# Shaping a nanobody against GfV-B65-ORF1

The target is GfV-B65-ORF1, an Ichnoviriform protein, possibly represented here by a single domain. Its site spans helical segments and the loop between them, combining basic side chains with hydrophobic ones. The binder is a 126-residue nanobody, numbered sequentially rather than by an antibody scheme. Every structure and binding effect here is computed, not measured.

Target sequence: MIICLSLFFRSSIATMSGHLGGSEWVDKLVADIIACDNELQAYTQLEKIGTDEKIKMATIRAKKEMLIVELRRAVRFWSVVPAYIKDIILSSTM

Starting nanobody: QVQLQESGGGLVMTGGSLRLSCAVSGRTSSLYAMAWFRQAPGKEREFVSGMFLDDGASYSADSVKDRFTISRDKTKNTVYLQMNSLKPEDTAVYYCAADTSGLAINVNDRKFYNYWGQGTQVTVSS

The two are predicted to dock like this:
Amino acid sequence: MIICLSLFFRSSIATMSGHLGGSEWVDKLVADIIACDNELQAYTQLEKIGTDEKIKMATIRAKKEMLIVELRRAVRFWSVVPAYIKDIILSSTM
Amino acid sequence: QVQLQESGGGLVMTGGSLRLSCAVSGRTSSLYAMAWFRQAPGKEREFVSGMFLDDGASYSADSVKDRFTISRDKTKNTVYLQMNSLKPEDTAVYYCAADTSGLAINVNDRKFYNYWGQGTQVTVSS
Repeated sequence: MIICLSLFFRSSIATMSGHLGGSEWVDKLVADIIACDNELQAYTQLEKIGTDEKIKMATIRAKKEMLIVELRRAVRFWSVVPAYIKDIILSSTM
Repeated sequence: QVQLQESGGGLVMTGGSLRLSCAVSGRTSSLYAMAWFRQAPGKEREFVSGMFLDDGASYSADSVKDRFTISRDKTKNTVYLQMNSLKPEDTAVYYCAADTSGLAINVNDRKFYNYWGQGTQVTVSS
């Protein structure tokens, strides 16, 4: 949770536009992945999970999978990929 | 599960060209990324050029990007390294490497490659 505090702050001011700058797009992807995880975590705290909740959780998981694909593509040719980004990509089970 | 066989190395004069081949056999449907690395005597193995096989996107190290080109023949499961304008500092053993686990993130990180060829010697003479 605390591993992304500085990234979270940077991500909240990042633009939505594409590859110009490179790191702004990656910051946005990371922020959106973290947001997906936060939403999923909130569902694990419910006493019961009905059909509507299961559909919403599946939608969030599909969005997260898409964001991770984009993150992989965004960093493919970086000379050095920071460990926190590698961790996000490799530990993408939730 | 996959086997990698390099060929095409040898002795060449400065300014010359060579084309290396890496023939892949076995479970080639699992190939995610392939790359060339090289190791000169007394030096660490270093990235030369690599590609992701899902879309063919490729990247070469800055030291060779204007001179070396990686390419692929999908029908033969073979990856090539075209080396032009060779210099004495290009002298090394060249290794073909493959990622069959889909773990490669940046193409130049050797830790993602779980299969390696035996290497082929390239010697560039003055």

In the starting model, the nanobody's CDR2 faces target R73, R76 and F77, while CDR3 reaches from target R72 across the loop to K86, I89 and L90. Every edit is to the nanobody, and each mutant is built on and compared with the incumbent, the best design so far.

## CDR2 and the neighbouring loops

Does D55N make the nanobody less effective at binding?

Result: Yes, far less effective in the prediction. CDR2's D55 forms salt bridges with target R73 and R76, whereas the mutant has no reliable pose. Asparagine is similar in size but neutral, so the charge probably matters.

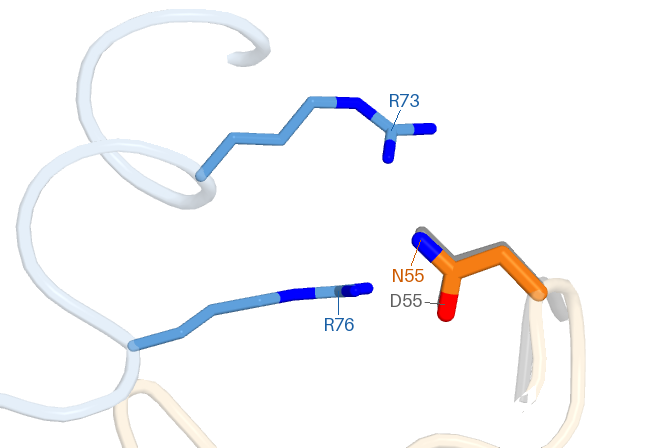
D55N overlaid on the earlier pose near target R73 and R76, with the old side chain gray, the new one orange and target residues blue. Each close-up shows one of several predicted models, with close polar atoms joined by dashes; the discussion ignores those that don't recur across predictions.

What happens to binding with Y59M/N106W?

Result: Predicted binding gets much weaker, and the mutant cannot be placed with confidence. In the incumbent, CDR2's Y59 rests on target F77, while CDR3's N106 touches target V81 and hydrogen-bonds to the W78 backbone. Bulky tryptophan may disrupt that fit, but either edit could be responsible.

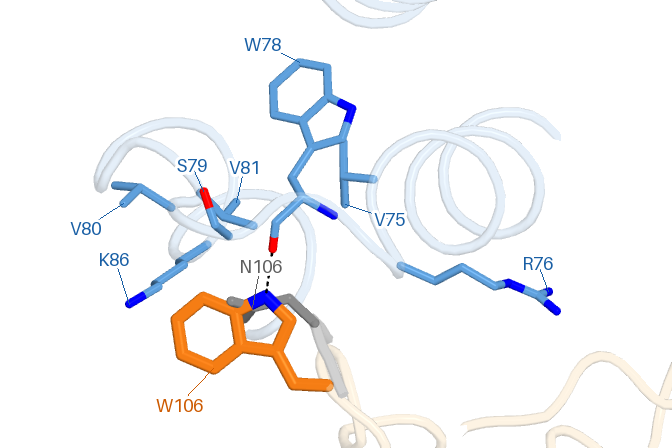
N106W beside the target stretch from V75 to V81, and K86.

Does the F52I mutant hold the target as well as before?

Result: No, it is predicted to hold less well, with an uncertain pose. CDR2's F52 lies against target R76 and F77. Isoleucine is hydrophobic too, but lacks the flat ring that probably suits both neighbours.

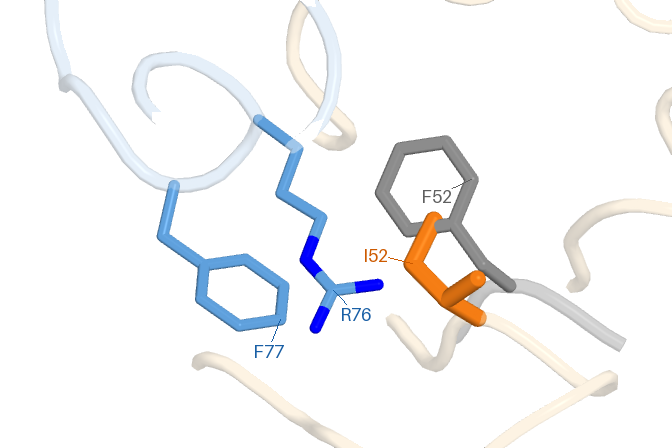
F52I with target R76 and F77.

Does S58I give better affinity than the incumbent has?

Result: No, much poorer predicted affinity, and no dependable pose. CDR2's S58 only grazes target F77, so its contacts do not explain the loss.

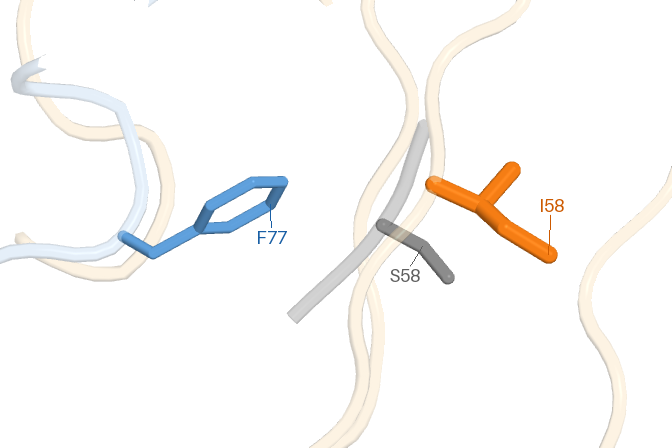
S58I near target F77.

Is the F52N mutant better, worse or tied?

Result: Far worse, as computed, with no settled pose. A small polar amide presumably cannot replace the ring's broad contact with target R76 and F77.

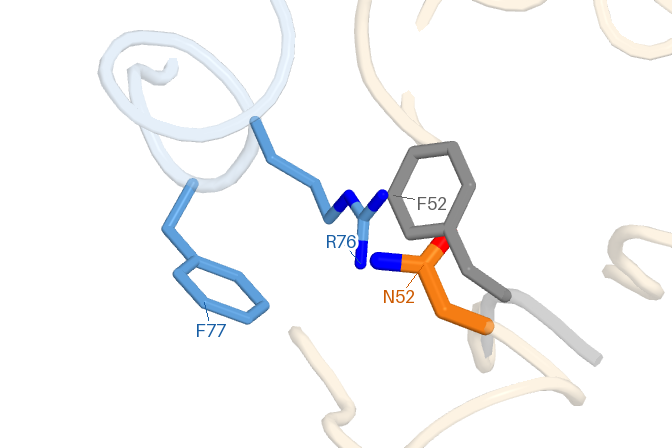
F52N beside target R76 and F77.

Is binding preserved, improved or reduced after Y32F?

Result: Reduced in the prediction, and the pose is uncertain. CDR1's Y32 merely brushes target R72 and R76. The edit removes only a hydroxyl, which may offer a useful polar group near these arginines.

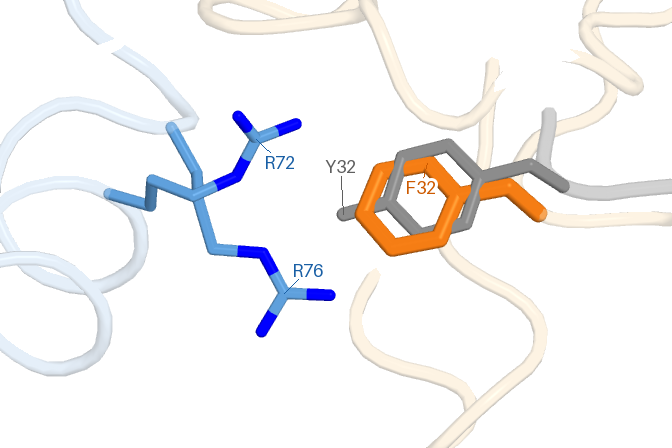
Y32F near target R72 and R76.

Does F52E leave the nanobody less effective?

Result: Yes, it is predicted to bind far less well, and no convincing pose emerges. Glutamate could in principle pair with target R76, but it gives up the aromatic surface that covers R76 and F77.

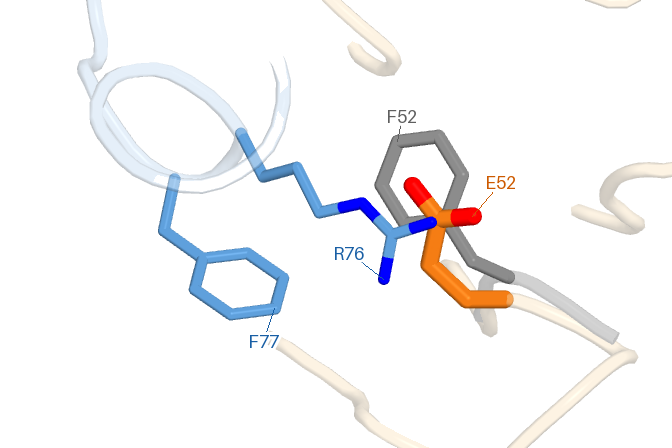
F52E overlaid on the earlier pose, with target R76 and F77.

## CDR3 and the flanks of the site

What becomes of binding with Y59E/I105V?

Result: Predicted binding improves, and this mutant becomes the incumbent. E59 lies against target F77 as tyrosine did, and CDR3's V105 keeps isoleucine's contacts with target V81, K86, I89 and L90. Added negative charge may suit this basic site, or valine may fit the hydrophobic patch more comfortably. Neither edit is tested alone, so neither can take the credit.

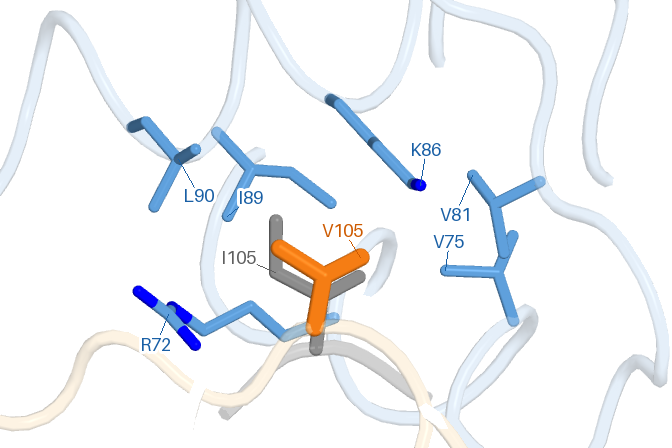
I105V among target R72, V75, V81, K86, I89 and L90.

Does the K111S mutant hold on as well as the incumbent?

Result: Yes, and even better by prediction, so K111S is carried forward. Neither side chain at this CDR3 position makes lasting contact with the target. Removing a positive charge might ease repulsion from the basic site, but no contact demonstrates this.

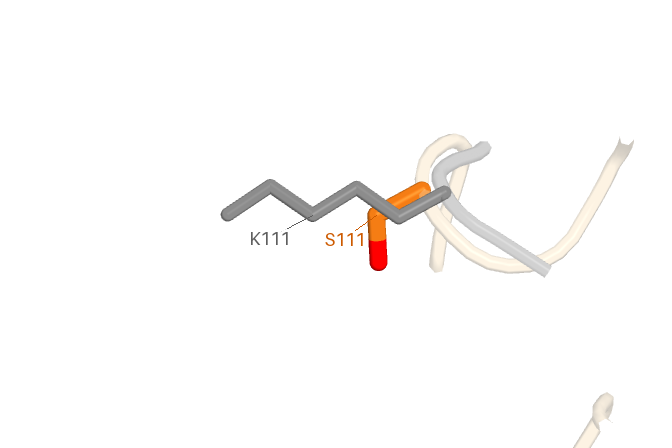
K111S, with no target residue close enough to be drawn.

Does G102Y give better affinity than the incumbent has?

Result: Yes, better predicted affinity, and the edit is kept. This CDR3 position retains its backbone hydrogen bond to target R72, and the new ring settles against R72 and T93. That added surface apparently outweighs two losses: the hydrogen bond from nanobody Y32 to target R72, and the contact of nanobody L103 with target L90.

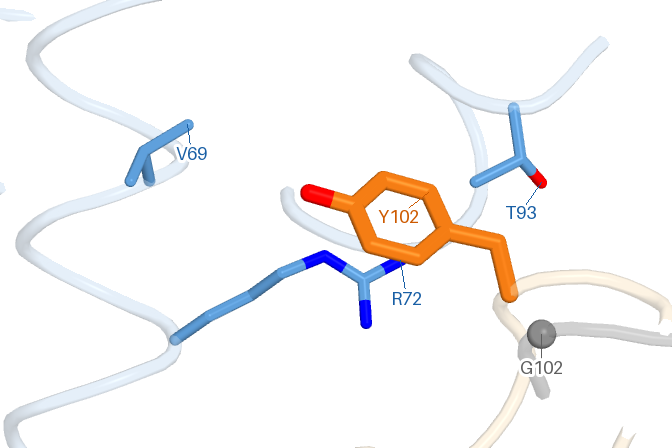
G102Y with target V69, R72 and T93.

## Around target R76, F77 and R72

Where does V107Q fall: better, worse or tie?

Result: Far worse in the prediction. Like valine, glutamine at this CDR3 position touches target F77 and bonds backbone to backbone with R76. Nanobody D54 even gains a salt bridge with target R76. The contacts do not account for the drop, though a polar amide is probably a poor partner for F77.

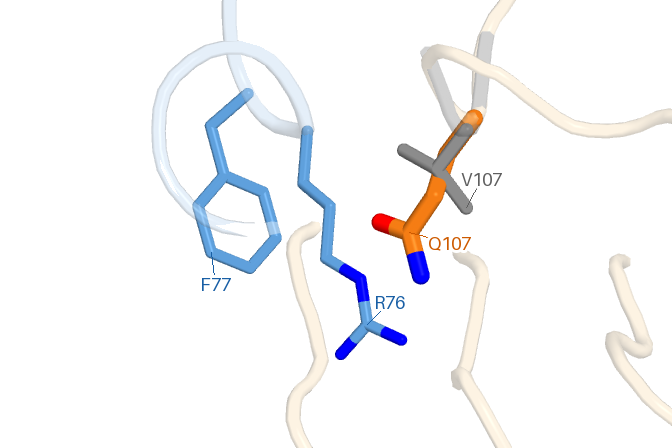
V107Q against target R76 and F77.

Does V107I preserve, improve or reduce binding?

Result: Predicted binding is preserved, and the incumbent stays. Isoleucine keeps both the backbone bond to target R76 and the contact with F77. The position seems to accept a slightly larger branched hydrophobic side chain without benefiting from it.

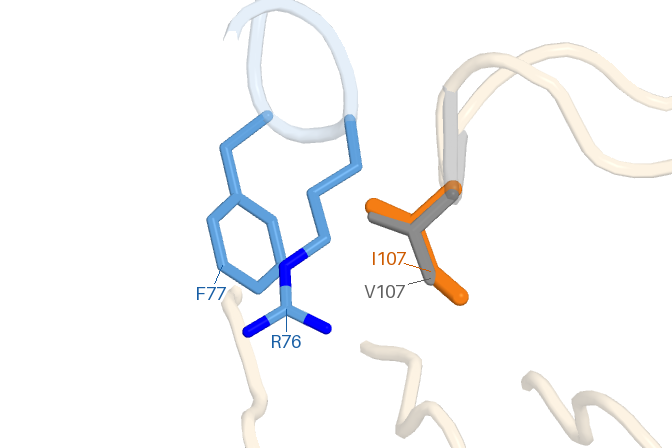
V107I against target R76 and F77.

Does A57S make the nanobody less effective?

Result: No, it is about equally effective as modelled, and is not adopted. Serine keeps this CDR2 position's contact with target F77 and adds a hydrogen bond to R76. That arginine also gains a hydrogen bond from nanobody Y32 and a salt bridge from D54, but loses its contact with N106. Extra polar bonds may merely repay the cost of displacing water.

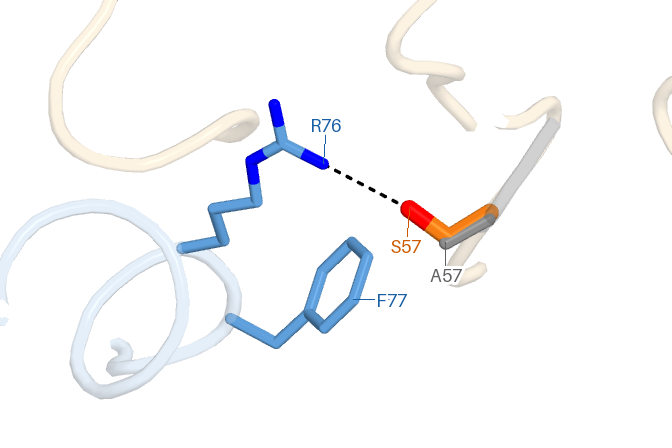
A57S beside target R76 and F77.

What happens when F52E is made on the current incumbent?

Result: Predicted binding gets much weaker, as it did on the starting design. This time there is a pose to inspect: E52 touches target R76 and forms a salt bridge with it, and nanobody D55 gains one with target R73. The contact with target F77 disappears, however, suggesting that charge pairing cannot replace the ring's packing.

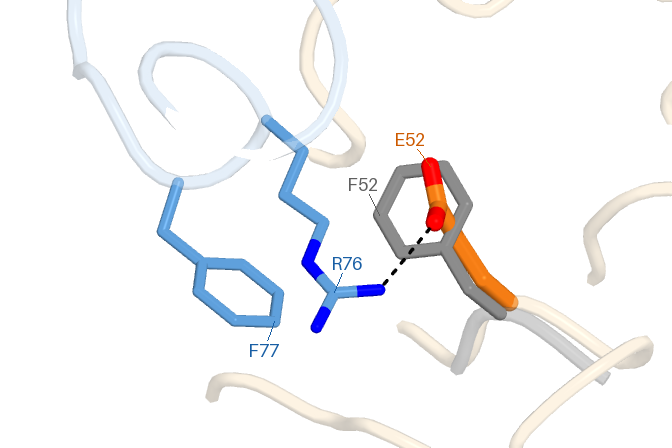
F52E with target R76 and F77.

Does the V107E mutant grip the target as well as before?

Result: No, its predicted grip is far weaker, with no trustworthy pose. Valine's hydrophobic contact with target F77 and backbone bond to R76 can no longer be confirmed. Together with glutamine and isoleucine, this suggests that the position needs a nonpolar side chain, despite the arginine next door.

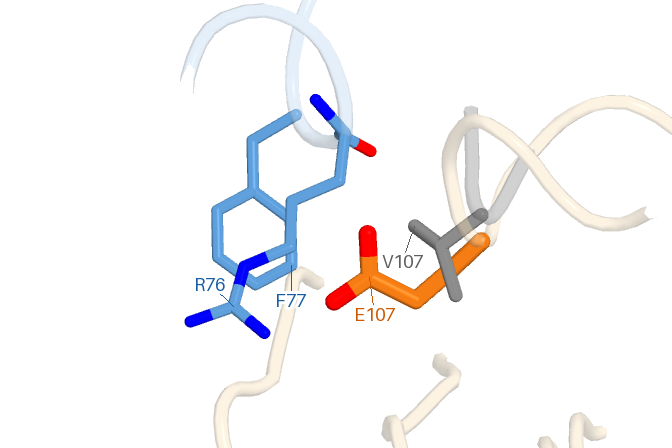
V107E overlaid on the earlier pose, with target R76 and F77.

Does Y32L give better affinity than the incumbent has?

Result: No, much poorer predicted affinity. Tyrosine and leucine both make only glancing contact with target R72, leaving the loss unexplained. Considering Y32F as well, the ring and hydroxyl may help support the binding loops.

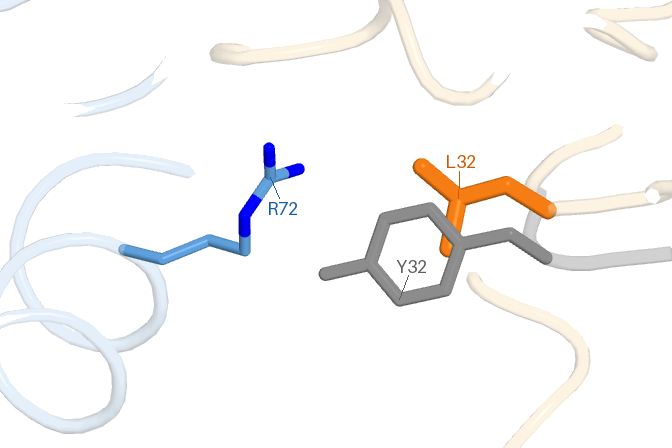
Y32L near target R72.

## The whole interface

The best design is Y59E/G102Y/I105V/K111S. It is predicted to bind far better than the starting nanobody, and its interface is modelled with confidence.

Final nanobody: QVQLQESGGGLVMTGGSLRLSCAVSGRTSSLYAMAWFRQAPGKEREFVSGMFLDDGASESADSVKDRFTISRDKTKNTVYLQMNSLKPEDTAVYYCAADTSYLAVNVNDRSFYNYWGQGTQVTVSS

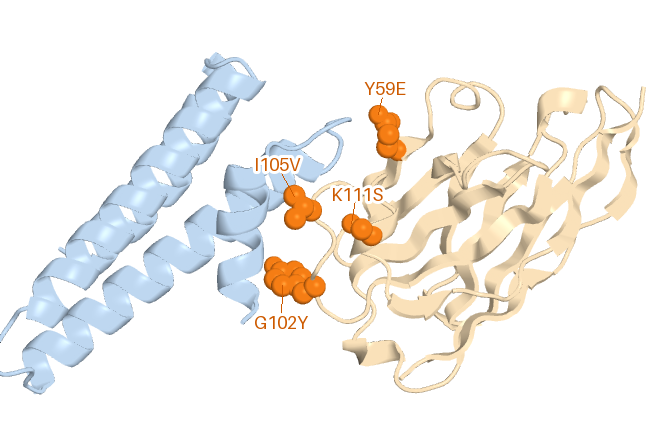
The final complex, with the target pale blue, the nanobody pale orange and side chains that differ from the start shown as orange spheres.

The predictions favor a binder that surrounds target R76 and F77 with an aromatic ring at nanobody position 52, a branched hydrophobic side chain at 107 and an acid at 55 to pair with R76. Alanine and serine serve about equally at 57.

Along CDR3, they favor tyrosine at 102 against target R72 and T93, and an uncharged serine over lysine at 111. Nanobody V105, gained together with E59, covers the patch of target V81, K86, I89 and L90. Nanobody N106 and N108 hydrogen-bond to the target loop's backbone, and D109 pairs with target K86, though none of these is tested alone.

The predictions argue against neutralizing nanobody D55, removing the ring at 52, putting polar side chains at 107, or replacing the lightly touching Y32 and S58 with the hydrophobic residues tried. Negative charge appears to suit this basic target only where it leaves the hydrophobic packing on F77 intact.